Mutational series of an antibody Fv against a Bacillales thioredoxin

The target was a thioredoxin from Bacillales, and the site comprised the loop leading into its Cys-Gly-Thr-Cys motif together with neighbouring helices and loops.

Target sequence: MKELQENELESIKDDVYLLYLYTPFCGTCQLAAKMLSVAEEMLPGVAFYKNNVNYSPVFAKAFQIESVPCFLLFKDGKLVEKGYAFRSVSYLYELIKQKTSETSSM

Starting Fv: VH: QVQLVQSGAEVKKPGASVKVSCKAFGYTFTDYSIHWVRQAPGQGLEWVGWIDPQNVITNYAQKFQGRVTMTRDTSISTAYMELSRLRSDDTAVYYCARFVLLTSALDIWGQGTMVTVSS VL: DIQMTQSPSSVSASVGDRVTIACRASESIRTALNWYQQRPGKAPQLLIYAASTLHSGVPSRFSGSGSGTDFTLTINSLQPEDFATYYCQQVSEDTMTFGGGTKLEIK

Co-folded model of the target and the binder:
């Protein structure tokens, strides 16, 4: 997963992307990162990014990030999922496929 | 009230091991990492490492790698730090502290445990 | 590892004085810096996190500033209870590093 700085977080051009929020002193974050790395390989149509929230306080406040690890899933510039539970690789895979196949219009 | 309560002072000989306990009160033990920090007499603070009580993931300062083991018992909300092959320069007060992920700070500290290593 | 240098190592001041303590990182840590107060014989206590945010219950006479490599802790109108040693701490990477400490003595 590519590390992004705070000033890059709201200029992402991908149609579908996942933004993973973490801190370096977090054991649960290490487990989540491993699951997301596997999910990234299974989902080539979804861009995966990561950000250390210690450096992103304005973004964290704007998106009401209450804990880490956290993921934000975006489709067509809109937030479609914010989650704090990672569970398993299969769970993440199915969730991402489900949420990114839905249409917000109609 | 939120607090961390540590085990009592220890006197050890060089080559021995010591195990310090840190019991959490007033908060959900598994929601926060426990860090260990030591302070030799008259000296500054030195970070030893941390444990995530939820999953037992640890990270140790390079200086202590191979000599320190951090564990926990969630049934009694207690973290442990064991330091082996003690030397006289391991004489210090050992603190446990709670780490808050979103602020990246040690907000609650134990009272400290004096470990004296002398021949 | 990121090295943290505090200065001065000690300072003597009177009640009511303004005291400034410096902390310098060997490389940029942006705002990932904390300040702790340690009174004699006691455990450290968190004063400031994220360079400038006061921890809950900390008196407003304490303030922190800086980003990148250069940081300061300022105590406006020094009080008798502020006699302590002050430590900065970097938390920008997967290790933590404390400064060497600044001992504040009140005349």
């Amino acid at each position: 997963m590519k590390e992004l700085q705070e000033n890059e977080l709201e200029s992402i051009k991908d149609d579908v992307y996942l933004l993973y929020l973490y801190t370096p002193f977090c054991g649960t974050c290490q487990l989540a990162a491993k699951m997301l790395s596997v999910a990234e390989e299974m989902l080539p149509g979804v861009a995966f990014y990561k950000n250390n929230v210690n450096y992103s306080p304005v973004f964290a406040k704007a998106f009401q990030i209450e804990s880490v690890p956290c993921f934000l899933l975006f489709k067509d510039g809109k937030l479609v999922e914010k989650g704090y539970a990672f569970r398993s690789v299969s769970y993440l895979y199915e969730l991402i496929k489900q949420k990114t196949s839905e249409t917000s219009s109609m | 009230q939120v607090q961390l309560v540590q085990s009592g002072a220890e006197v050890k000989k060089p080559g021995a091991s010591v195990k310090v306990s840190c019991k959490a009160f007033g908060y959900t033990f598994t929601d926060y990492s426990i860090h260990w920090v030591r302070q030799a007499p008259g000296q500054g603070l030195e970070w030893v490492g941390w444990i995530d009580p939820q999953n037992v993931i640890t990270n140790y300062a390079q200086k202590f790698q191979g000599r320190v083991t951090m564990t926990r018992d969630t049934s009694i909300s207690t973290a442990y730090m064991e330091l082996s092959r003690l030397r006289s320069d391991d004489t210090a007060v050992y603190y446990c502290a709670r780490f808050v992920l979103l602020t990246s700070a040690l907000d609650i500290w134990g009272q400290g445990t004096m470990v004296t290593v002398s021949s | 590892d990121i090295q943290m240098t505090q200065s001065p190592s000690s300072v003597s001041a009177s009640v009511g004085d303004r005291v400034t303590i410096a902390c310098r990182a060997s490389e940029s840590i942006r705002t990932a810096l904390n300040w702790y107060q340690q009174r004699p014989g006691k455990a450290p206590q968190l004063l400031i996190y994220a360079a400038s945010t006061l921890h809950s219950g900390v008196p407003s006479r304490f303030s922190g500033s800086g980003s990148g490599t250069d940081f300061t802790l300022t105590i406006n109108s020094l009080q008798p209870e502020d006699f302590a040693t002050y430590y900065c701490q970097q938390v920008s990477e997967d290790t933590m590093t404390f400064g060497g400490g600044t001992k504040l003595e009140i005349k």

Numbering is sequential along each chain; binder residues are marked VH or VL, and unmarked residues belong to the target. All structures, and the outcomes drawn from comparing them, were computed rather than measured.

In the starting model, target Phe25 lay against VH His35, VH Trp50, VH Phe99, VL Val91 and VL Met96. CDR-H2 covered the helix beginning at Gly27 and Thr28, CDR-H3 reached the loop around Ser67, and VL met Gln5 and Tyr55.

1. The VH H35R variant was predicted to bind far less strongly than the starting design. VH His35, in CDR-H1, had rested against target Phe25, whereas the arginine variant could not be placed reliably on the target. A long, charged side chain probably fitted poorly beside the phenyl ring. The starting Fv remained the working design.

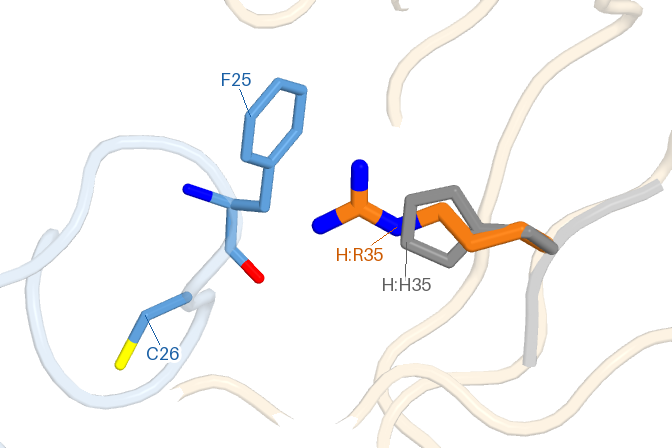
VH H35R, overlaid on the earlier design's pose, near target Phe25 and Cys26, with the old side chain gray, the new one orange and target residues blue. The close-ups each come from a single predicted structure, whose polar contacts are dashed; the text counts only contacts that most of the models share.

2. With VH S33T and VH L102I, predicted binding came out stronger than for the working design. VH Ser33 had only grazed target Phe25, while threonine hydrogen-bonded to its backbone. In CDR-H3, VH Ile102 kept leucine's contacts with Glu66 and Ser67 and added the hydrophobic Val53 and Ile65. VH Asn55 also gained contact with Gly27. Either β-branched residue could have improved the fit, and both were carried forward.

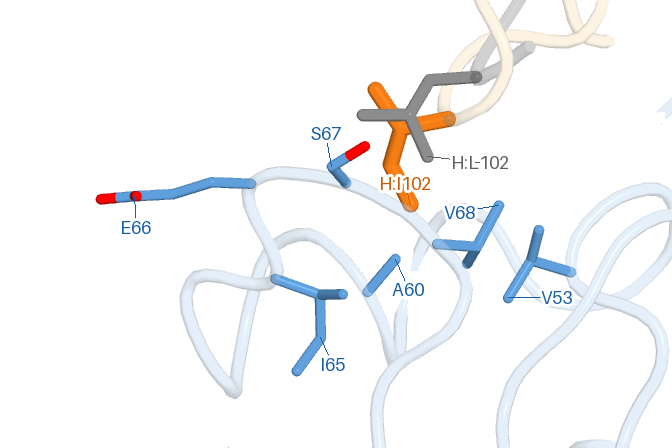
VH L102I among target Val53, Ala60, Ile65, Glu66, Ser67 and Val68.

3. For VL I29M with VL A50I, the computed effect on binding was about neutral. VL residue 29 stayed at the fringe of target Tyr55, and VL Ile50 lay against Pro57 as alanine had. VL Ser92 lost its hydrogen bond to Tyr55. The substituted side chains found no new partners, and neither was kept.

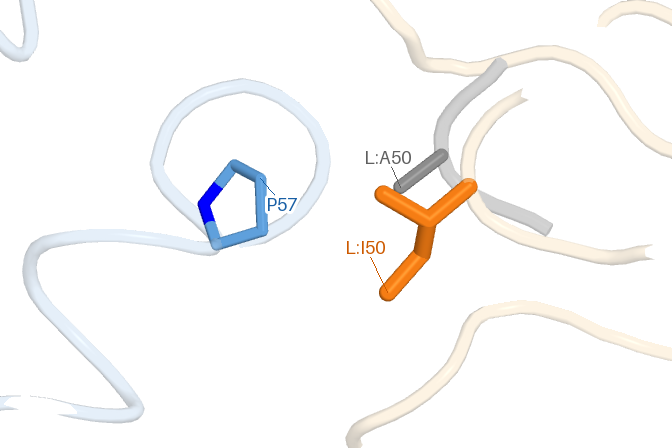
VL A50I beside target Pro57.

4. The VL E93G variant was predicted to bind more strongly. Glutamate at this CDR-L3 position had brushed target Pro24 and Phe25; glycine made similarly faint contact with these and with Asn54 and Tyr55. Such marginal contacts did not explain the gain, although a more flexible backbone may have let the loop settle. The mutation joined the working design.

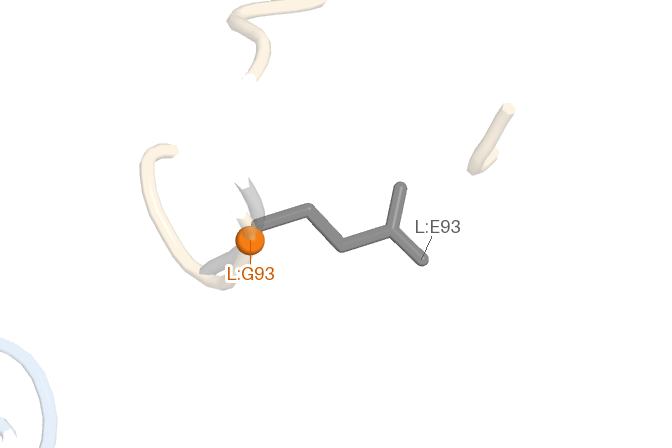
VL E93G, with no target residue close enough to be drawn.

5. With VH I57V, modelled binding came out weaker. VH Ile57, in CDR-H2, had spanned target Gly27, Gln30 and Leu31, but valine reached only Gly27. Removing one carbon apparently cost useful coverage of the helix, which a new contact between VL Val91 and Phe25 did not offset. Isoleucine was retained.

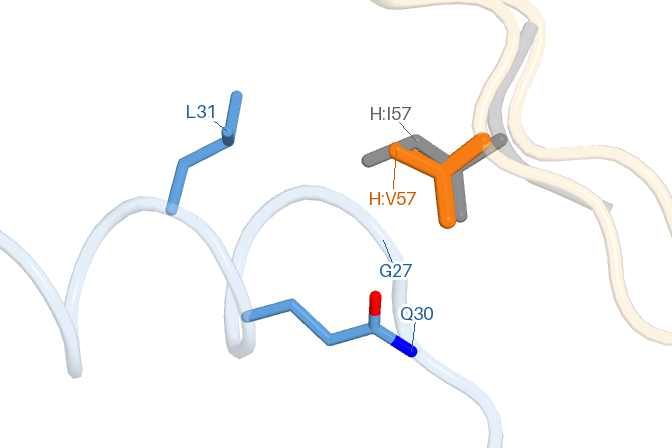
VH I57V facing target Gly27, Gln30 and Leu31.

6. VL T31M had a roughly neutral effect on predicted binding. Threonine in CDR-L1 had scarcely reached target Pro57, whereas methionine lay against both Tyr55 and Pro57. The extra contact brought no evident benefit, perhaps because ordering a flexible side chain carries its own cost. The mutation was not adopted.

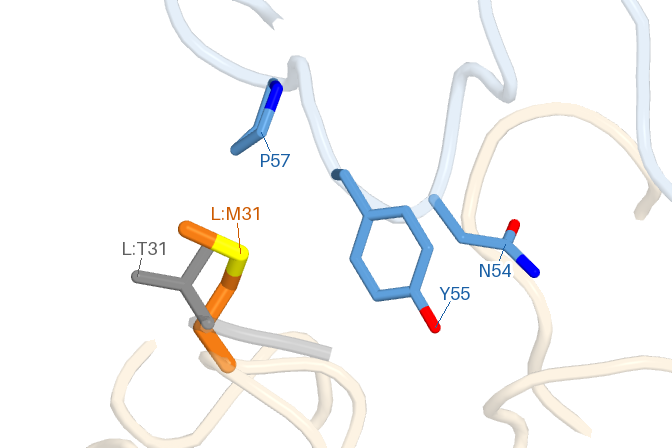
VL T31M near target Asn54, Tyr55 and Pro57.

7. The VH T33M variant was expected to bind far less strongly. VH Thr33 had hydrogen-bonded to the backbone of target Phe25, and with methionine the prediction gave no dependable binding arrangement. Methionine lacks the hydroxyl and was probably too long for this space, so threonine stayed.

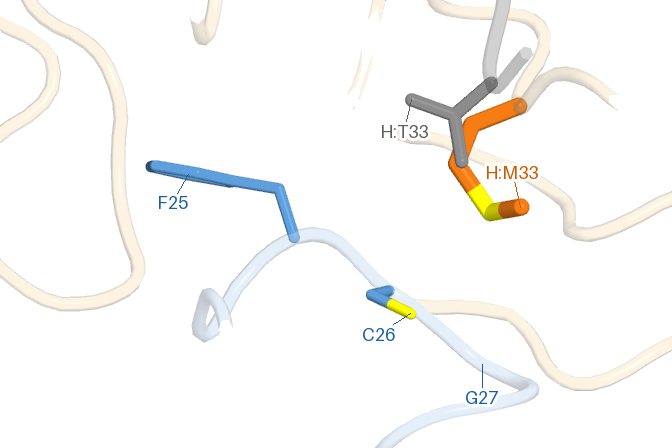
VH T33M beside target Phe25, Cys26 and Gly27.

8. With VH D52S, computed binding came out far weaker than for the working design. VH Asp52 had sat against target Gly27 and hydrogen-bonded to the backbones of Gly27 and Thr28 and to the Thr28 side chain. No trustworthy complex emerged with serine. A carboxylate suits the exposed amides at the start of a helix, and serine presumably lacked the reach to replace those bonds. Aspartate was kept.

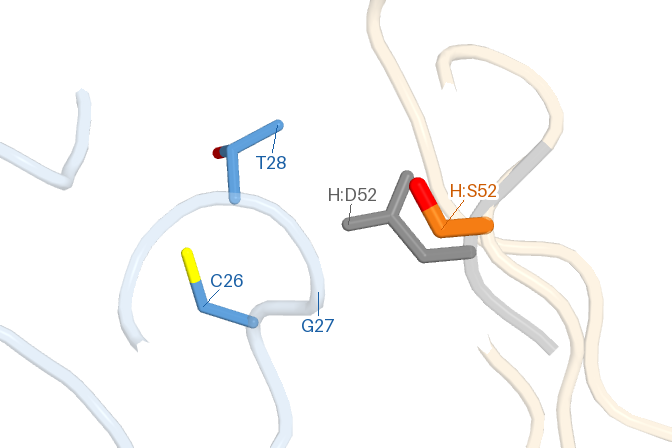
VH D52S near target Cys26, Gly27 and Thr28.

9. The combination of VH F99Y and VL G93M was unfavorable for predicted binding. VH Tyr99 preserved phenylalanine's contact with target Phe25 and added a hydrogen bond to Thr23, while VL Met93 lost glycine's faint contacts with Asn54 and Tyr55. Elsewhere, VH Gln54 gained a hydrogen bond to Thr28 and VH Leu101 lost contact with Thr23. New hydrogen bonds thus did not ensure improvement. The decline could not be assigned to either mutation, and both were dropped.

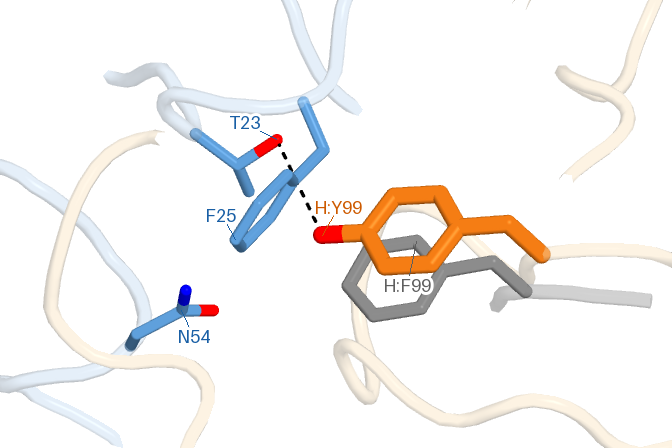
VH F99Y among target Thr23, Phe25 and Asn54.

10. The variant carrying VH N55V and VL G93D was predicted to bind less strongly. VH Val55 touched target Gly27, Thr28 and Leu31 but could not reproduce asparagine's hydrogen bond to Thr28, and VL Asp93 retained only a glancing contact with Phe25. The bonds from VH Thr33 to the Phe25 backbone and from VH Asp52 to the Thr28 side chain also disappeared, although VH Gln54 gained packing with Thr28 and VL Val91 with Phe25. Erosion of the polar network was a plausible cause, but replacing VL Gly93 may also have mattered. Neither mutation was kept.

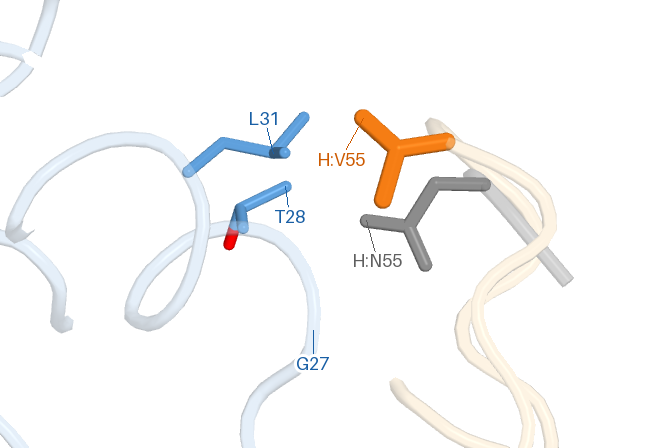
VH N55V beside target Gly27, Thr28 and Leu31.

11. With VH W50R, modelled binding came out far weaker. The indole of VH Trp50 had covered target Phe25, Cys26 and Gly27, whereas the arginine variant had no well-defined placement. Arginine probably could not replace that broad, largely nonpolar face, and tryptophan remained.

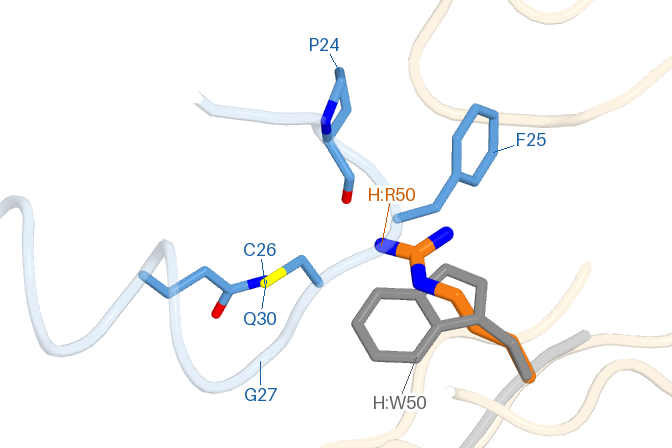
VH W50R, overlaid on the earlier design's pose, near target Pro24, Phe25, Cys26, Gly27 and Gln30.

12. The computed effect of VH F99D on binding was strongly favorable. VH Phe99 had lain against target Phe25, which aspartate hardly touched. VH Ser104 now met that ring, while VH Leu101 lost its contacts with Thr23, Cys26 and Val68. A smaller residue may have allowed CDR-H3 to reseat around Phe25, but the contacts alone did not explain so large a gain. The mutation entered the working design.

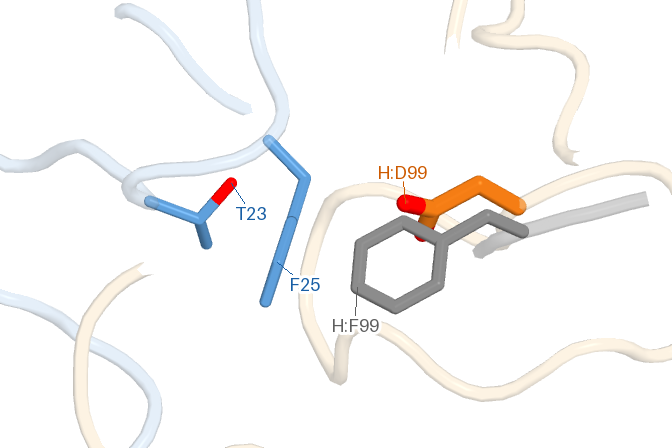
VH F99D near target Thr23 and Phe25.

13. The VH T33L variant was predicted to bind far less strongly. Leucine traded threonine's hydrogen bond to the target Phe25 backbone for packing against Phe25 and Cys26. As with methionine, a larger nonpolar side chain appeared a poor substitute for a compact hydroxyl-bearing one, and threonine was retained.

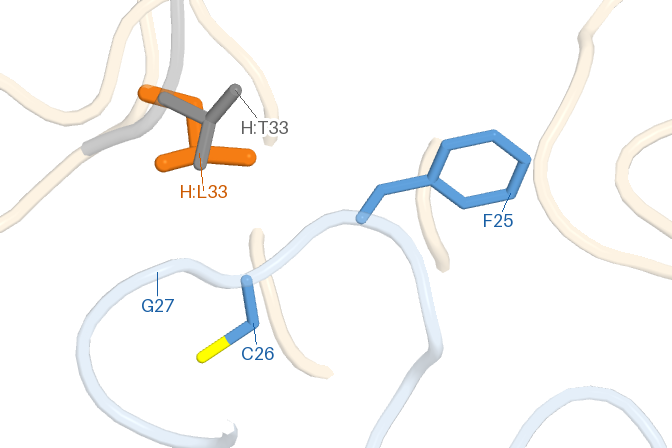
VH T33L beside target Phe25, Cys26 and Gly27.

14. With VH D52Q and VL R30Y, predicted binding came out weaker. VH Gln52 kept aspartate's hydrogen bonds to target Gly27 and Thr28 and added packing against Thr28, but VH Asn55 lost its bond to that residue. VL Tyr30 still met Tyr55 and hydrogen-bonded to Glu6 instead of Gln5. VH Leu101 gained contact with Cys26 and a bond from its own backbone to Thr23. Crowding near Thr28 or the loss of either charge could have been responsible. Neither mutation was carried forward.

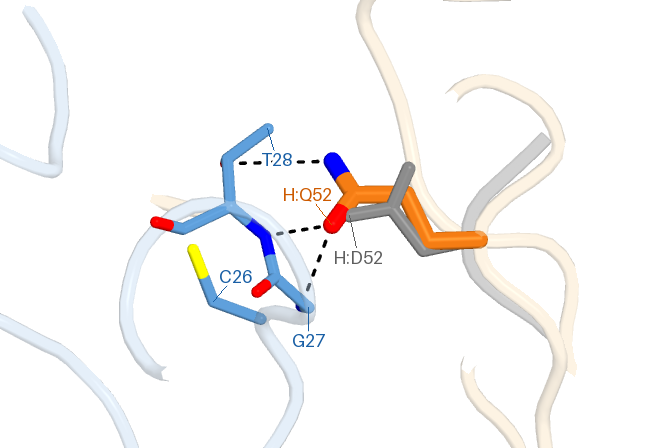
VH D52Q near target Cys26, Gly27 and Thr28.

15. Together, VH D52E and VH I102Y were strongly unfavorable for modelled binding. VH Glu52 maintained the hydrogen bonds to target Gly27 and Thr28 and added packing against Thr28, while VH Trp50 lost contact with Cys26. VH Tyr102 lay against Glu66 and Ser67, giving up isoleucine's contacts with Val53 and Ile65. The longer acid and the lost hydrophobic packing were both plausible causes, and the working design was left unchanged.

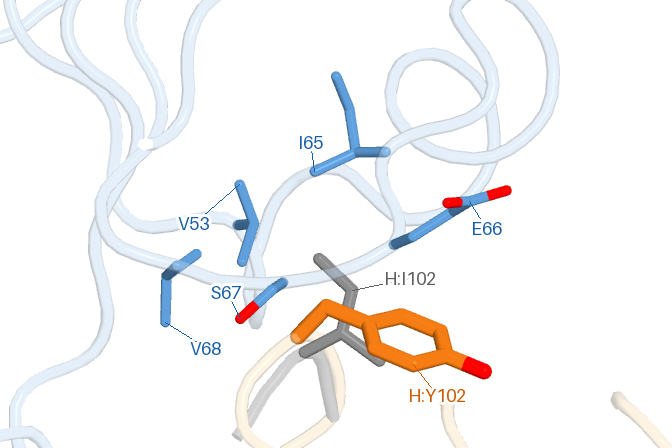
VH I102Y among target Val53, Ile65, Glu66, Ser67 and Val68.

The best design overall was that of trial 12, which carried VH S33T, VH F99D, VH L102I and VL E93G. It had a confidently modelled interface and was predicted to bind far more strongly than the starting Fv.

Final Fv: VH: QVQLVQSGAEVKKPGASVKVSCKAFGYTFTDYTIHWVRQAPGQGLEWVGWIDPQNVITNYAQKFQGRVTMTRDTSISTAYMELSRLRSDDTAVYYCARDVLITSALDIWGQGTMVTVSS VL: DIQMTQSPSSVSASVGDRVTIACRASESIRTALNWYQQRPGKAPQLLIYAASTLHSGVPSRFSGSGSGTDFTLTINSLQPEDFATYYCQQVSGDTMTFGGGTKLEIK

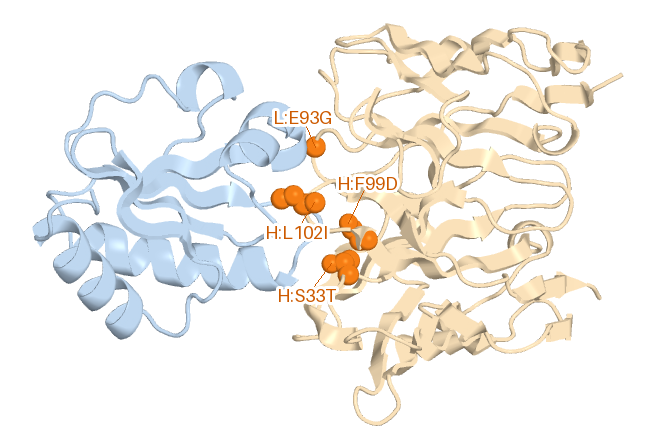
The final complex, with the target pale blue, the binder pale orange and the side chains that differ from the start shown as orange spheres.

Overall, the predictions favored a binder that enclosed target Phe25 with VH His35, VH Trp50, VH Ser104 and VL Met96, and bonded to its backbone through a compact threonine at VH 33. At the adjoining helix they favored short polar side chains, VH Asp52 and probably VH Asn55, for Gly27 and Thr28, with VH Ile57 reaching Leu31. Aspartate was preferred to an aromatic ring at VH 99, and glycine to glutamate at VL 93, whose backbone bonded to Tyr55 in the final model. Isoleucine at VH 102 appeared to suit Val53 and Ile65, although that position was never varied alone. The predictions argued against arginine at VH 35 or VH 50, larger nonpolar residues at VH 33 and shorter side chains at VH 52 or VH 57; longer ones at VH 52 also fared poorly, though only in paired mutations. Added bulk on VL near Pro57 offered no predicted advantage.